A binder for Toxin PIN, from Bacillota, has to fit two kinds of surface: a strand edge that offers backbone hydrogen bonds, and a set of helices where hydrophobic side chains lie among charged and polar ones. The problem is to cover the hydrophobic groups without crowding them or leaving polar groups buried and unpaired. All structures here are computed, and each change in binding reflects a model's assessment of the interface, with nothing measured.

Target sequence: MSVERIGKGYVKICVSEEELENSIAGLSQLKPILQTQVMKGNGRNTKQGLIDAAELGKHFDTAIDAMTMLLAGFKEESEVQNEE

Starting minibinder, 91 residues: SERSVEISYRTPPRLRGEIRRIGRLFAAARRDGLAKARSDEPDDEADRRTARVFGEGIERALRDLELALAFVEQRRAARQDPRSAPTIRFR

Here is the predicted structure of the unmutated complex.
Amino acid sequence: MSVERIGKGYVKICVSEEELENSIAGLSQLKPILQTQVMKGNGRNTKQGLIDAAELGKHFDTAIDAMTMLLAGFKEESEVQNEE
Amino acid sequence: SERSVEISYRTPPRLRGEIRRIGRLFAAARRDGLAKARSDEPDDEADRRTARVFGEGIERALRDLELALAFVEQRRAARQDPRSAPTIRFR
């Protein structure tokens, strides 16, 4: 994955299909581990820990969904380009 | 031969506070995971997997979250102003 800042707050990201798959898999694997650690924090299951774990989970889901949608775009391109 | 996607969008500056908060949660979880990995308990696969995930993946996950959340926020803003929409180009 490459990231380039191109001025005025814009970024350009170039990511391969494989890198995108790996990012989705990595986020999916890490999500429950981090939620559990945040929730338990030093052996506690506090109300704040539960809130933080739920909010963190929503961030993970948002990111995974966005990356999954981008990955689905390769499927559409593959269907067009199979005649190459 | 490796296919890629190019995405251009404007990073919303107001997301930075939330990314810092997520980073603090990651740092706390990493510290707790490393403490567990140093325990005297017999080695097991769950502890090795936890240590590897935190040692190899946490910085990558923070980057991926920041980029994806910023992309999503820009798309959300574009529903009200289509000129602000991210561009997406498959190669």

The binder's first strand pairs with the target's strand, its two helices lie against the target's helices, and its second strand reaches target F74. Mutations are always in the binder, and target residues are identified as such.

## Variant 1: positions 8 and 32

S8->G/D32->A leaves predicted binding about the same. S8 in the first strand only grazes target V11 and K12, and D32 in the first helix only grazes target Q37 and nearby residues. Their smaller replacements are also marginal, so there is probably little to lose here. The starting design is retained.

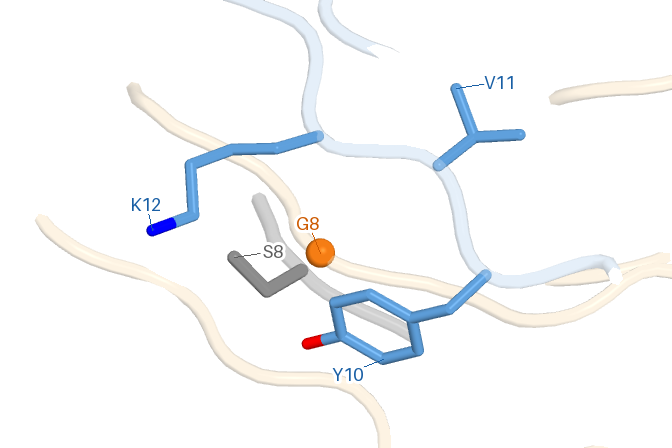
S8->G beside target Y10, V11 and K12, with the old side chain gray, the new one orange and target residues blue. Dashes in these pictures mark polar contacts in a single prediction; the text goes by what most predictions agree on, which may be fewer bonds.

## Variant 2: positions 3 and 10

R3->Y/R10->W is predicted to be severely damaging. Loop residue R3 forms a salt bridge with target E17 and touches target F74, while strand residue R10 rests against target G9 and Y10. The model cannot place the doubly aromatic variant reliably, so neither mutation can be singled out.

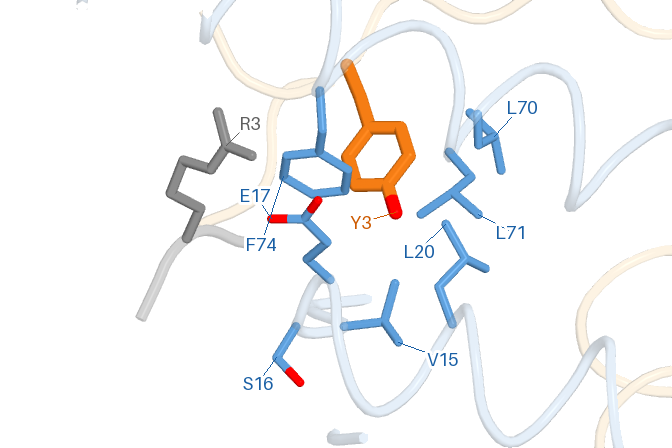
R3->Y, overlaid on the earlier pose, near target E17, L20 and F74.

## Variant 3: positions 5 and 65

With V5->E/L65->W, predicted binding is far weaker. V5 in the first strand touches target F74, and L65 in the second helix meets target L27 and F60. No reliable pose emerges. Charge at the first hydrophobic contact or excess bulk at the second could be responsible.

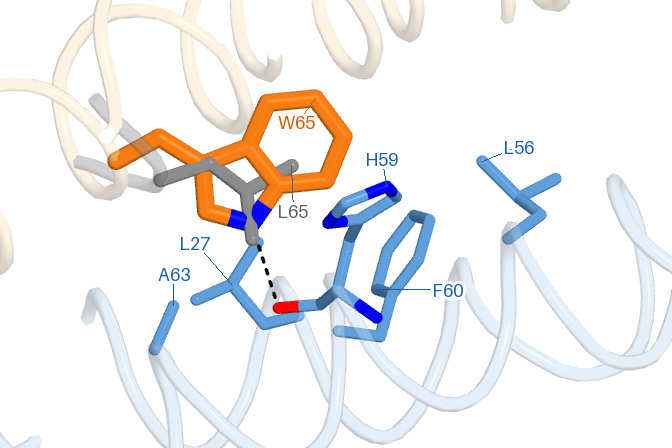
L65->W among target L27, L56, H59, F60 and A63.

## Variant 4: positions 4 and 50

S4->T/T50->I is predicted to bind more tightly. Serine only brushes the target strand, whereas threonine, with its extra methyl group, settles against target C14, V15 and S16. In the second helix, I50 reaches target I33 and Q37, where T50 had no steady partner, although binder F54 loses those same contacts. Either addition could explain the gain, and this becomes the best design so far.

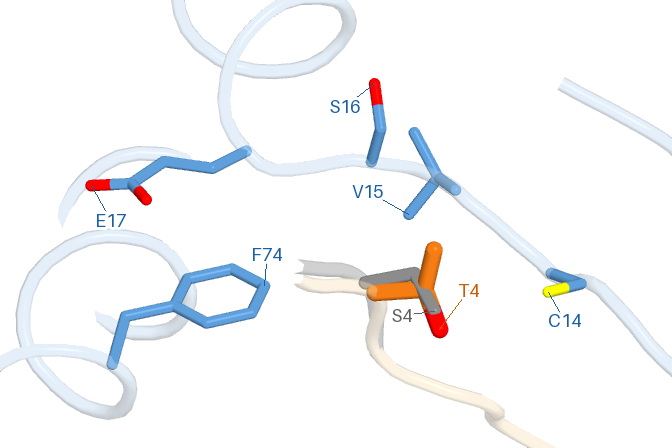
S4->T beside target C14, V15 and S16.

## Variant 5: positions 22 and 90

I22->E/F90->N is much less likely to bind, by the model. I22 in the first helix lies against target H59, and F90 in the second strand covers target G73, F74 and E77. Both replacements remove hydrophobic surface, a plausible cause, though the pose is too uncertain to inspect.

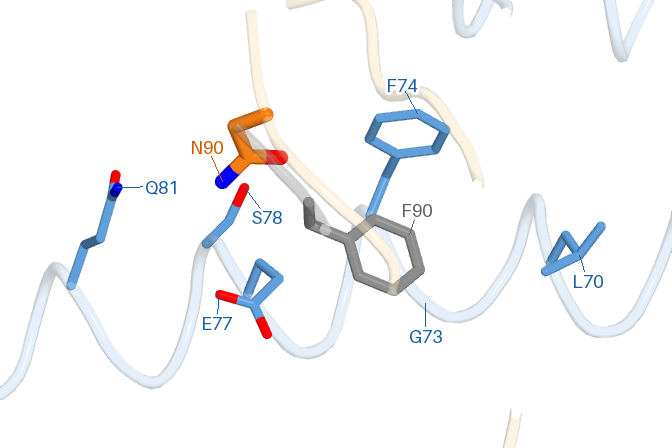
F90->N, overlaid on the earlier pose, near target G73, F74 and E77.

## Variant 6: positions 3 and 25

Predicted binding is far weaker for R3->D/L25->Y. Aspartate cannot reproduce R3's salt bridge to target E17, and tyrosine may be too large where L25, in the first helix, meets target V38 and D52. With no dependable pose, the loss cannot be pinned on the charge reversal.

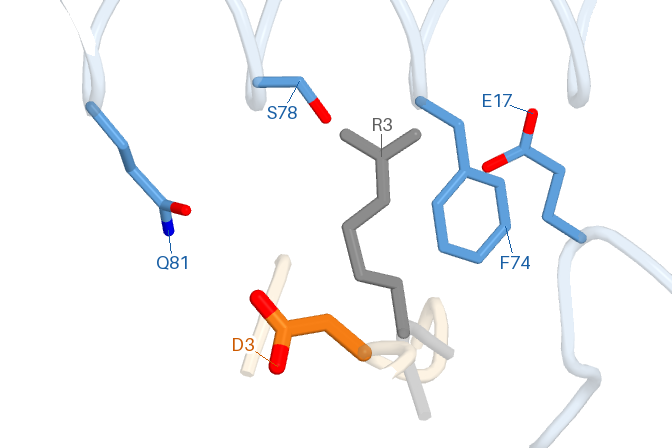
R3->D near target E17, F74 and S78.

## Variant 7: positions 21 and 26

R21->K/F26->A is predicted to bind far more weakly. In the first helix, arginine's broad charged group bridges target D52 and E55, but lysine reaches only E55. F26 spans target L34, L56 and F60, whereas alanine retains only L34. A lost salt bridge and a hydrophobic cavity may both contribute.

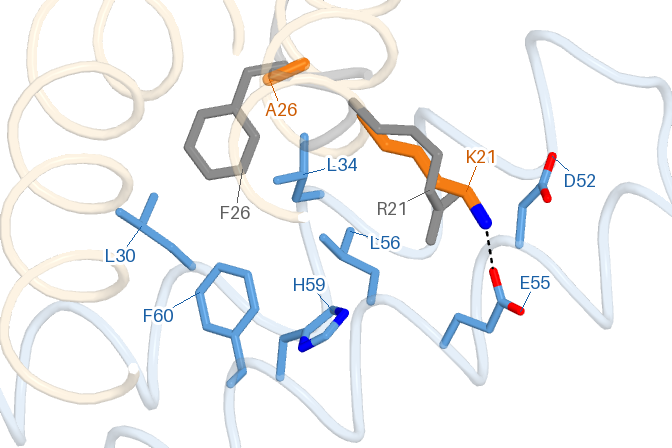
F26->A and R21->K with target L34, D52, E55, L56 and F60.

## Variant 8: positions 25 and 90

L25->G/F90->Y weakens predicted binding. Glycine gives up the contacts with target V38 and D52 and tends to destabilize helices. Tyrosine keeps a ring against target G73 and F74, loses touch with target E77 and hydrogen bonds to the backbone of target L70. Removing the leucine looks the likelier cause.

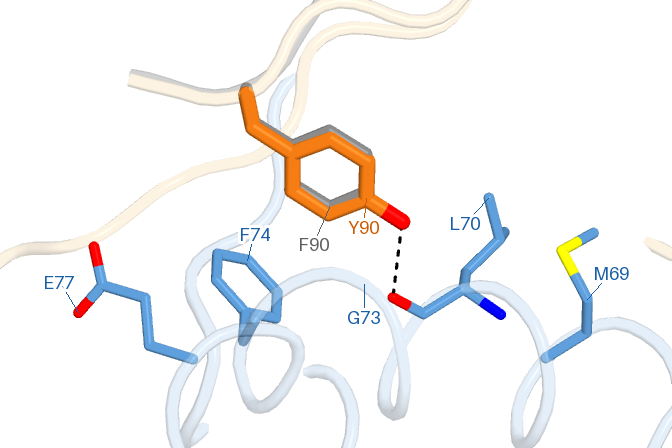
F90->Y beside target L70, G73, F74 and E77.

## Variant 9: positions 7 and 68

I7->L/A68->Y is predicted to be advantageous. L7 preserves the strand's backbone hydrogen bond to target I13 and its contact with target L70. Y68, in the second helix, meets target A63 and M67, as alanine did. The ring may fill this space more completely, but the unchanged partners do not explain the gain. Both mutations enter the best design so far.

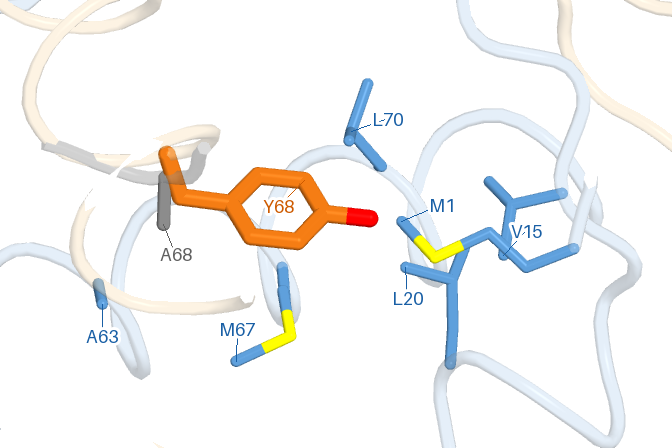
A68->Y among target L20, A63, M67 and L70.

## Variant 10: positions 7 and 58

L7->E/I58->W is predicted to be highly damaging. E7 still pairs with the backbone of target I13 but loses target L70, a hydrophobic neighbour ill suited to a carboxylate. In the second helix, W58 fails to keep I58's contact with target L34. Backbone pairing alone appears unable to offset these losses.

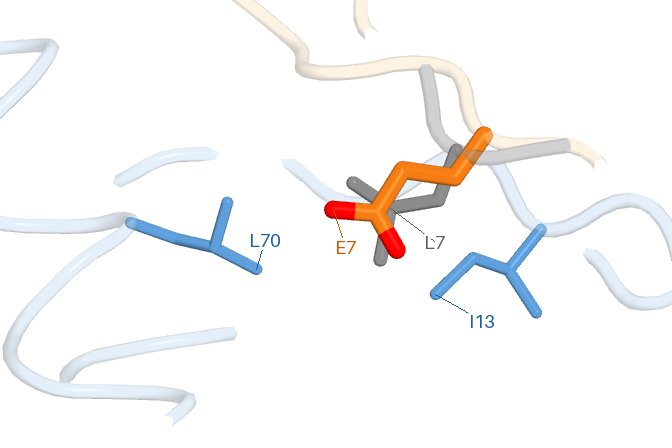
L7->E near target I13 and L70.

## Variant 11: positions 53 and 54

For V53->I/F54->L, predicted binding is stronger. In the best design so far, V53 only skims target Q29, but the longer isoleucine lies against target Q29, L30 and I33. Leucine keeps phenylalanine's contacts with target I33 and L34. Shifting bulk between these neighbours in the second helix probably improves the fit, and both mutations are carried forward.

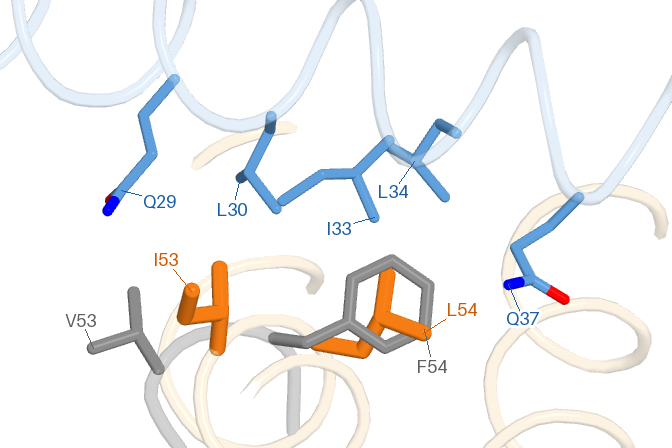
F54->L and V53->I against target Q29, L30, I33 and L34.

## Variant 12: positions 68 and 69

Y68->I/L69->Y is predicted to bind much more weakly. Y68 now touches target L20, A63 and M67, of which isoleucine keeps only A63. Y69 loses leucine's contacts with target H59 and T62. Moving the ring one position along the helix seems to spoil the fit at both sites.

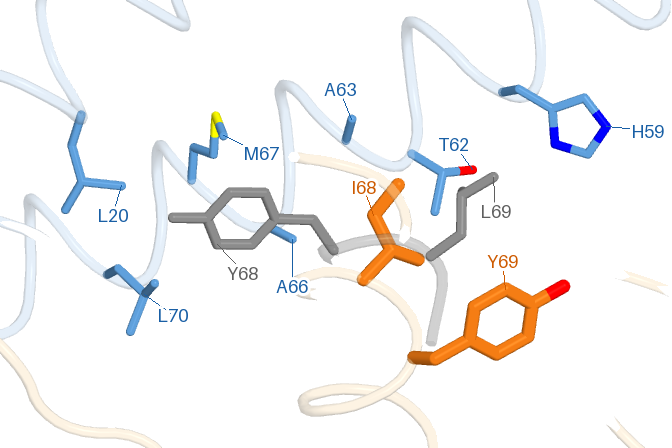
Y68->I and L69->Y with target L20, H59, T62, A63 and M67.

## Variant 13: positions 7 and 29

L7->W/A29->H is less likely to bind, by the model. W7 adds side-chain contacts with target I13 and V15, and H29 in the first helix adds a hydrogen bond to target Q37. However, binder T11 loses its hydrogen bonds to target G9. The bulky indole may disturb the end of the strand pairing, outweighing the local gains.

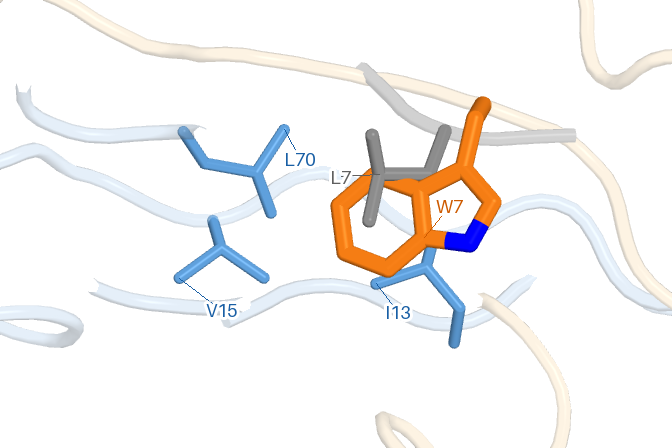
L7->W beside target I13, V15 and L70.

## Variant 14: positions 5 and 90

V5->I/F90->Y is predicted to be tolerated, with no clear gain. I5 keeps target F74 and also reaches target L70. Y90 preserves the ring's contacts and again hydrogen bonds to the backbone of target L70. This tolerance suggests that L25->G caused the loss in variant 8. The best design so far is unchanged.

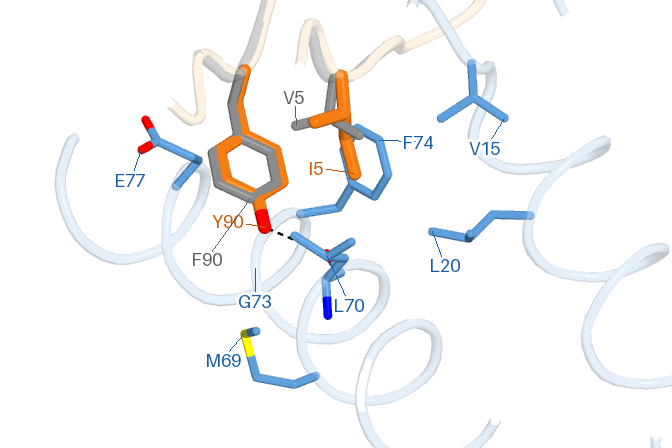
V5->I and F90->Y around target V15, L70, G73, F74 and E77.

## Variant 15: positions 4 and 7

Predicted binding is essentially unchanged by T4->Y/L7->I. Y4 touches target C14 but loses target V15 and S16, while I7 contacts target I13 and L70. Position 4 appears permissive, and the harmless return to isoleucine hints that Y68 supplied the gain in variant 9. Neither mutation is kept.

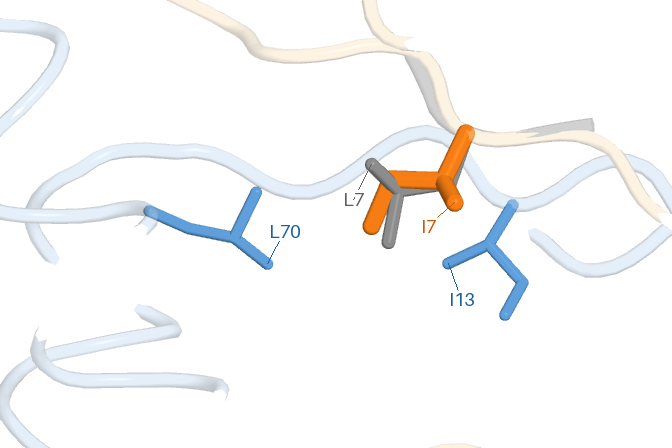
L7->I next to target I13 and L70.

## Variant 16: positions 65 and 69

L65->T/L69->I is predicted to bind more weakly. The shorter, more polar threonine keeps target H59 but no longer reaches target F60. I69 retains target H59 and T62. The lost hydrophobic contact is a likely cause, although both new residues branch at the beta carbon and suit a helix less well than leucine.

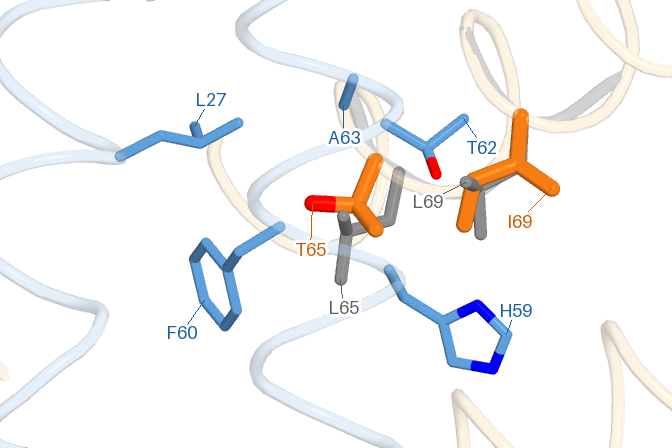
L65->T and L69->I facing target H59, F60 and T62.

## Variant 17: positions 6 and 67

With E6->D/L67->K, predicted binding is far weaker. Strand residue E6 lies along target K12, and L67 in the second helix nestles among target M1, V3 and I13. The model finds no convincing pose. Lysine's charge in this hydrophobic cluster is a plausible cause, but the shortened acid may also matter.

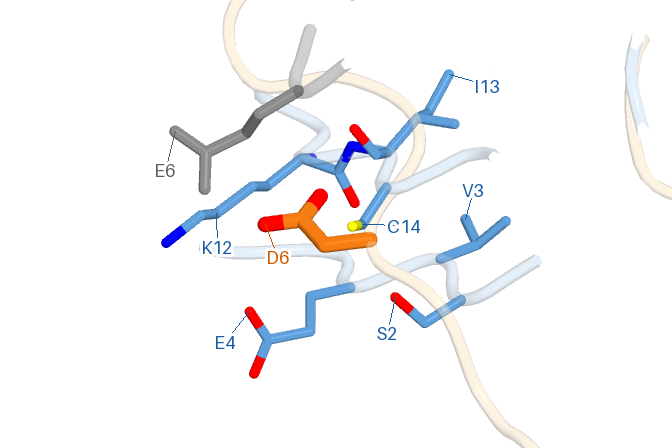
E6->D, overlaid on the earlier pose, near target K12, I13 and C14.

## Variant 18: positions 66 and 90

E66->D/F90->Q is predicted to be severely damaging, and its pose is uncertain. E66 in the second helix makes only glancing contact with target R5, whereas F90 covers target G73, F74 and E77. As in variant 5, replacing the ring with an amide accompanies a large loss, suggesting that aromatic surface matters here.

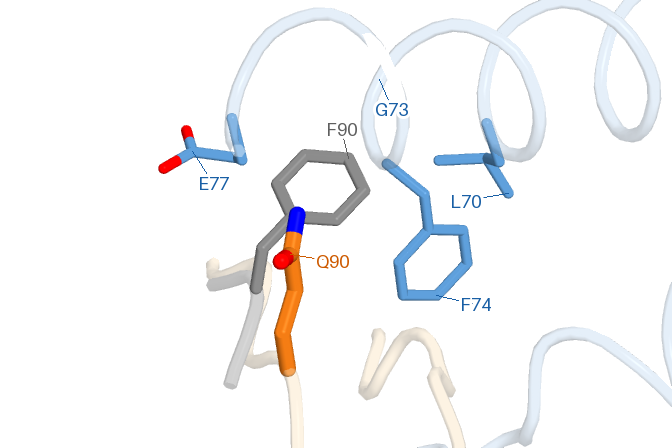
F90->Q, overlaid on the earlier pose, near target L70, G73, F74 and E77.

## Variant 19: positions 2 and 3

E2->D/R3->E is about as likely to bind, by the model. D2 loses contact with target S16 but escapes the like charge of target E18. E3 keeps the backbone hydrogen bond to target E17 and the contact with target F74, while trading the salt bridge for a like-charge pairing. That bridge thus appears dispensable, which casts suspicion on R10->W and L25->Y in variants 2 and 6. The mutations are not retained.

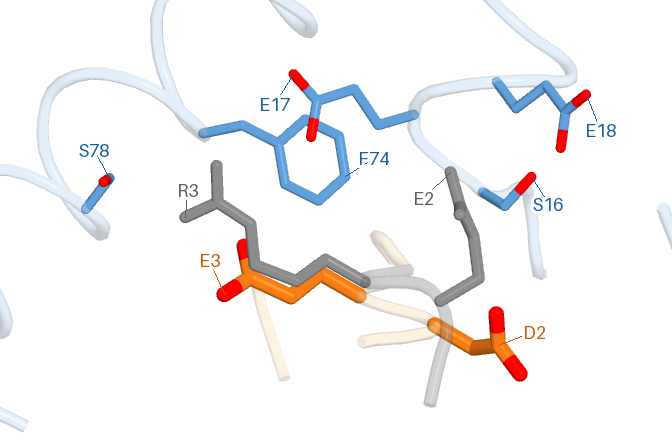
R3->E and E2->D near target S16, E17, E18 and F74.

## What the target wants

The best design overall is variant 11, which carries S4->T/I7->L/T50->I/V53->I/F54->L/A68->Y. Its modelled interface is confident, and it is predicted to bind far more tightly than the starting design.

Final sequence: SERTVELSYRTPPRLRGEIRRIGRLFAAARRDGLAKARSDEPDDEADRRIARILGEGIERALRDLELYLAFVEQRRAARQDPRSAPTIRFR

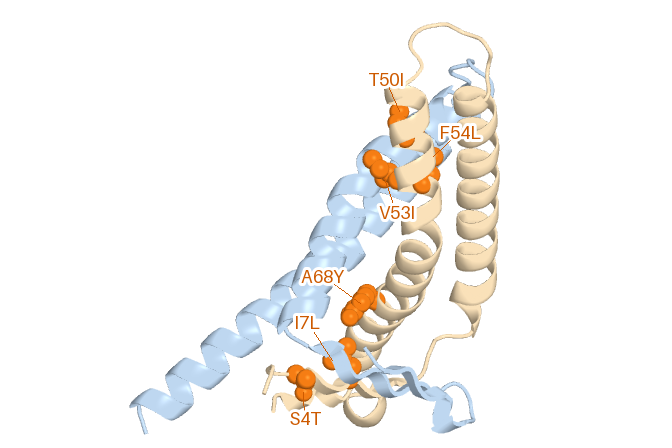
The final complex, with the target pale blue, the binder pale orange and side chains that differ from the start as orange spheres.

Because mutations come in pairs, preferences at single positions remain inferences. The predictions favor continuous backbone pairing from binder residue 3 to 11, with valine or isoleucine at 5 and leucine or isoleucine at 7 facing target F74 and L70. They also favor phenylalanine or tyrosine at 90, over target G73 and F74.

In the first helix, the model favors R21 bridging target D52 and E55, hydrophobic I22 and L25, and the ring of F26 against target L34, L56 and F60. In the second, it favors aliphatic residues at 53, 54 and 58 along target L30, I33 and L34, leucines at 65, 67 and 69, and tyrosine at 68 against target L20, A63 and M67.

Binder positions 2, 3, 4, 8 and 32 appear more forgiving. The predictions argue against putting charged or polar groups into the hydrophobic contacts, truncating L25 or F26, and placing large rings at 7, 25, 58, 65 or 69.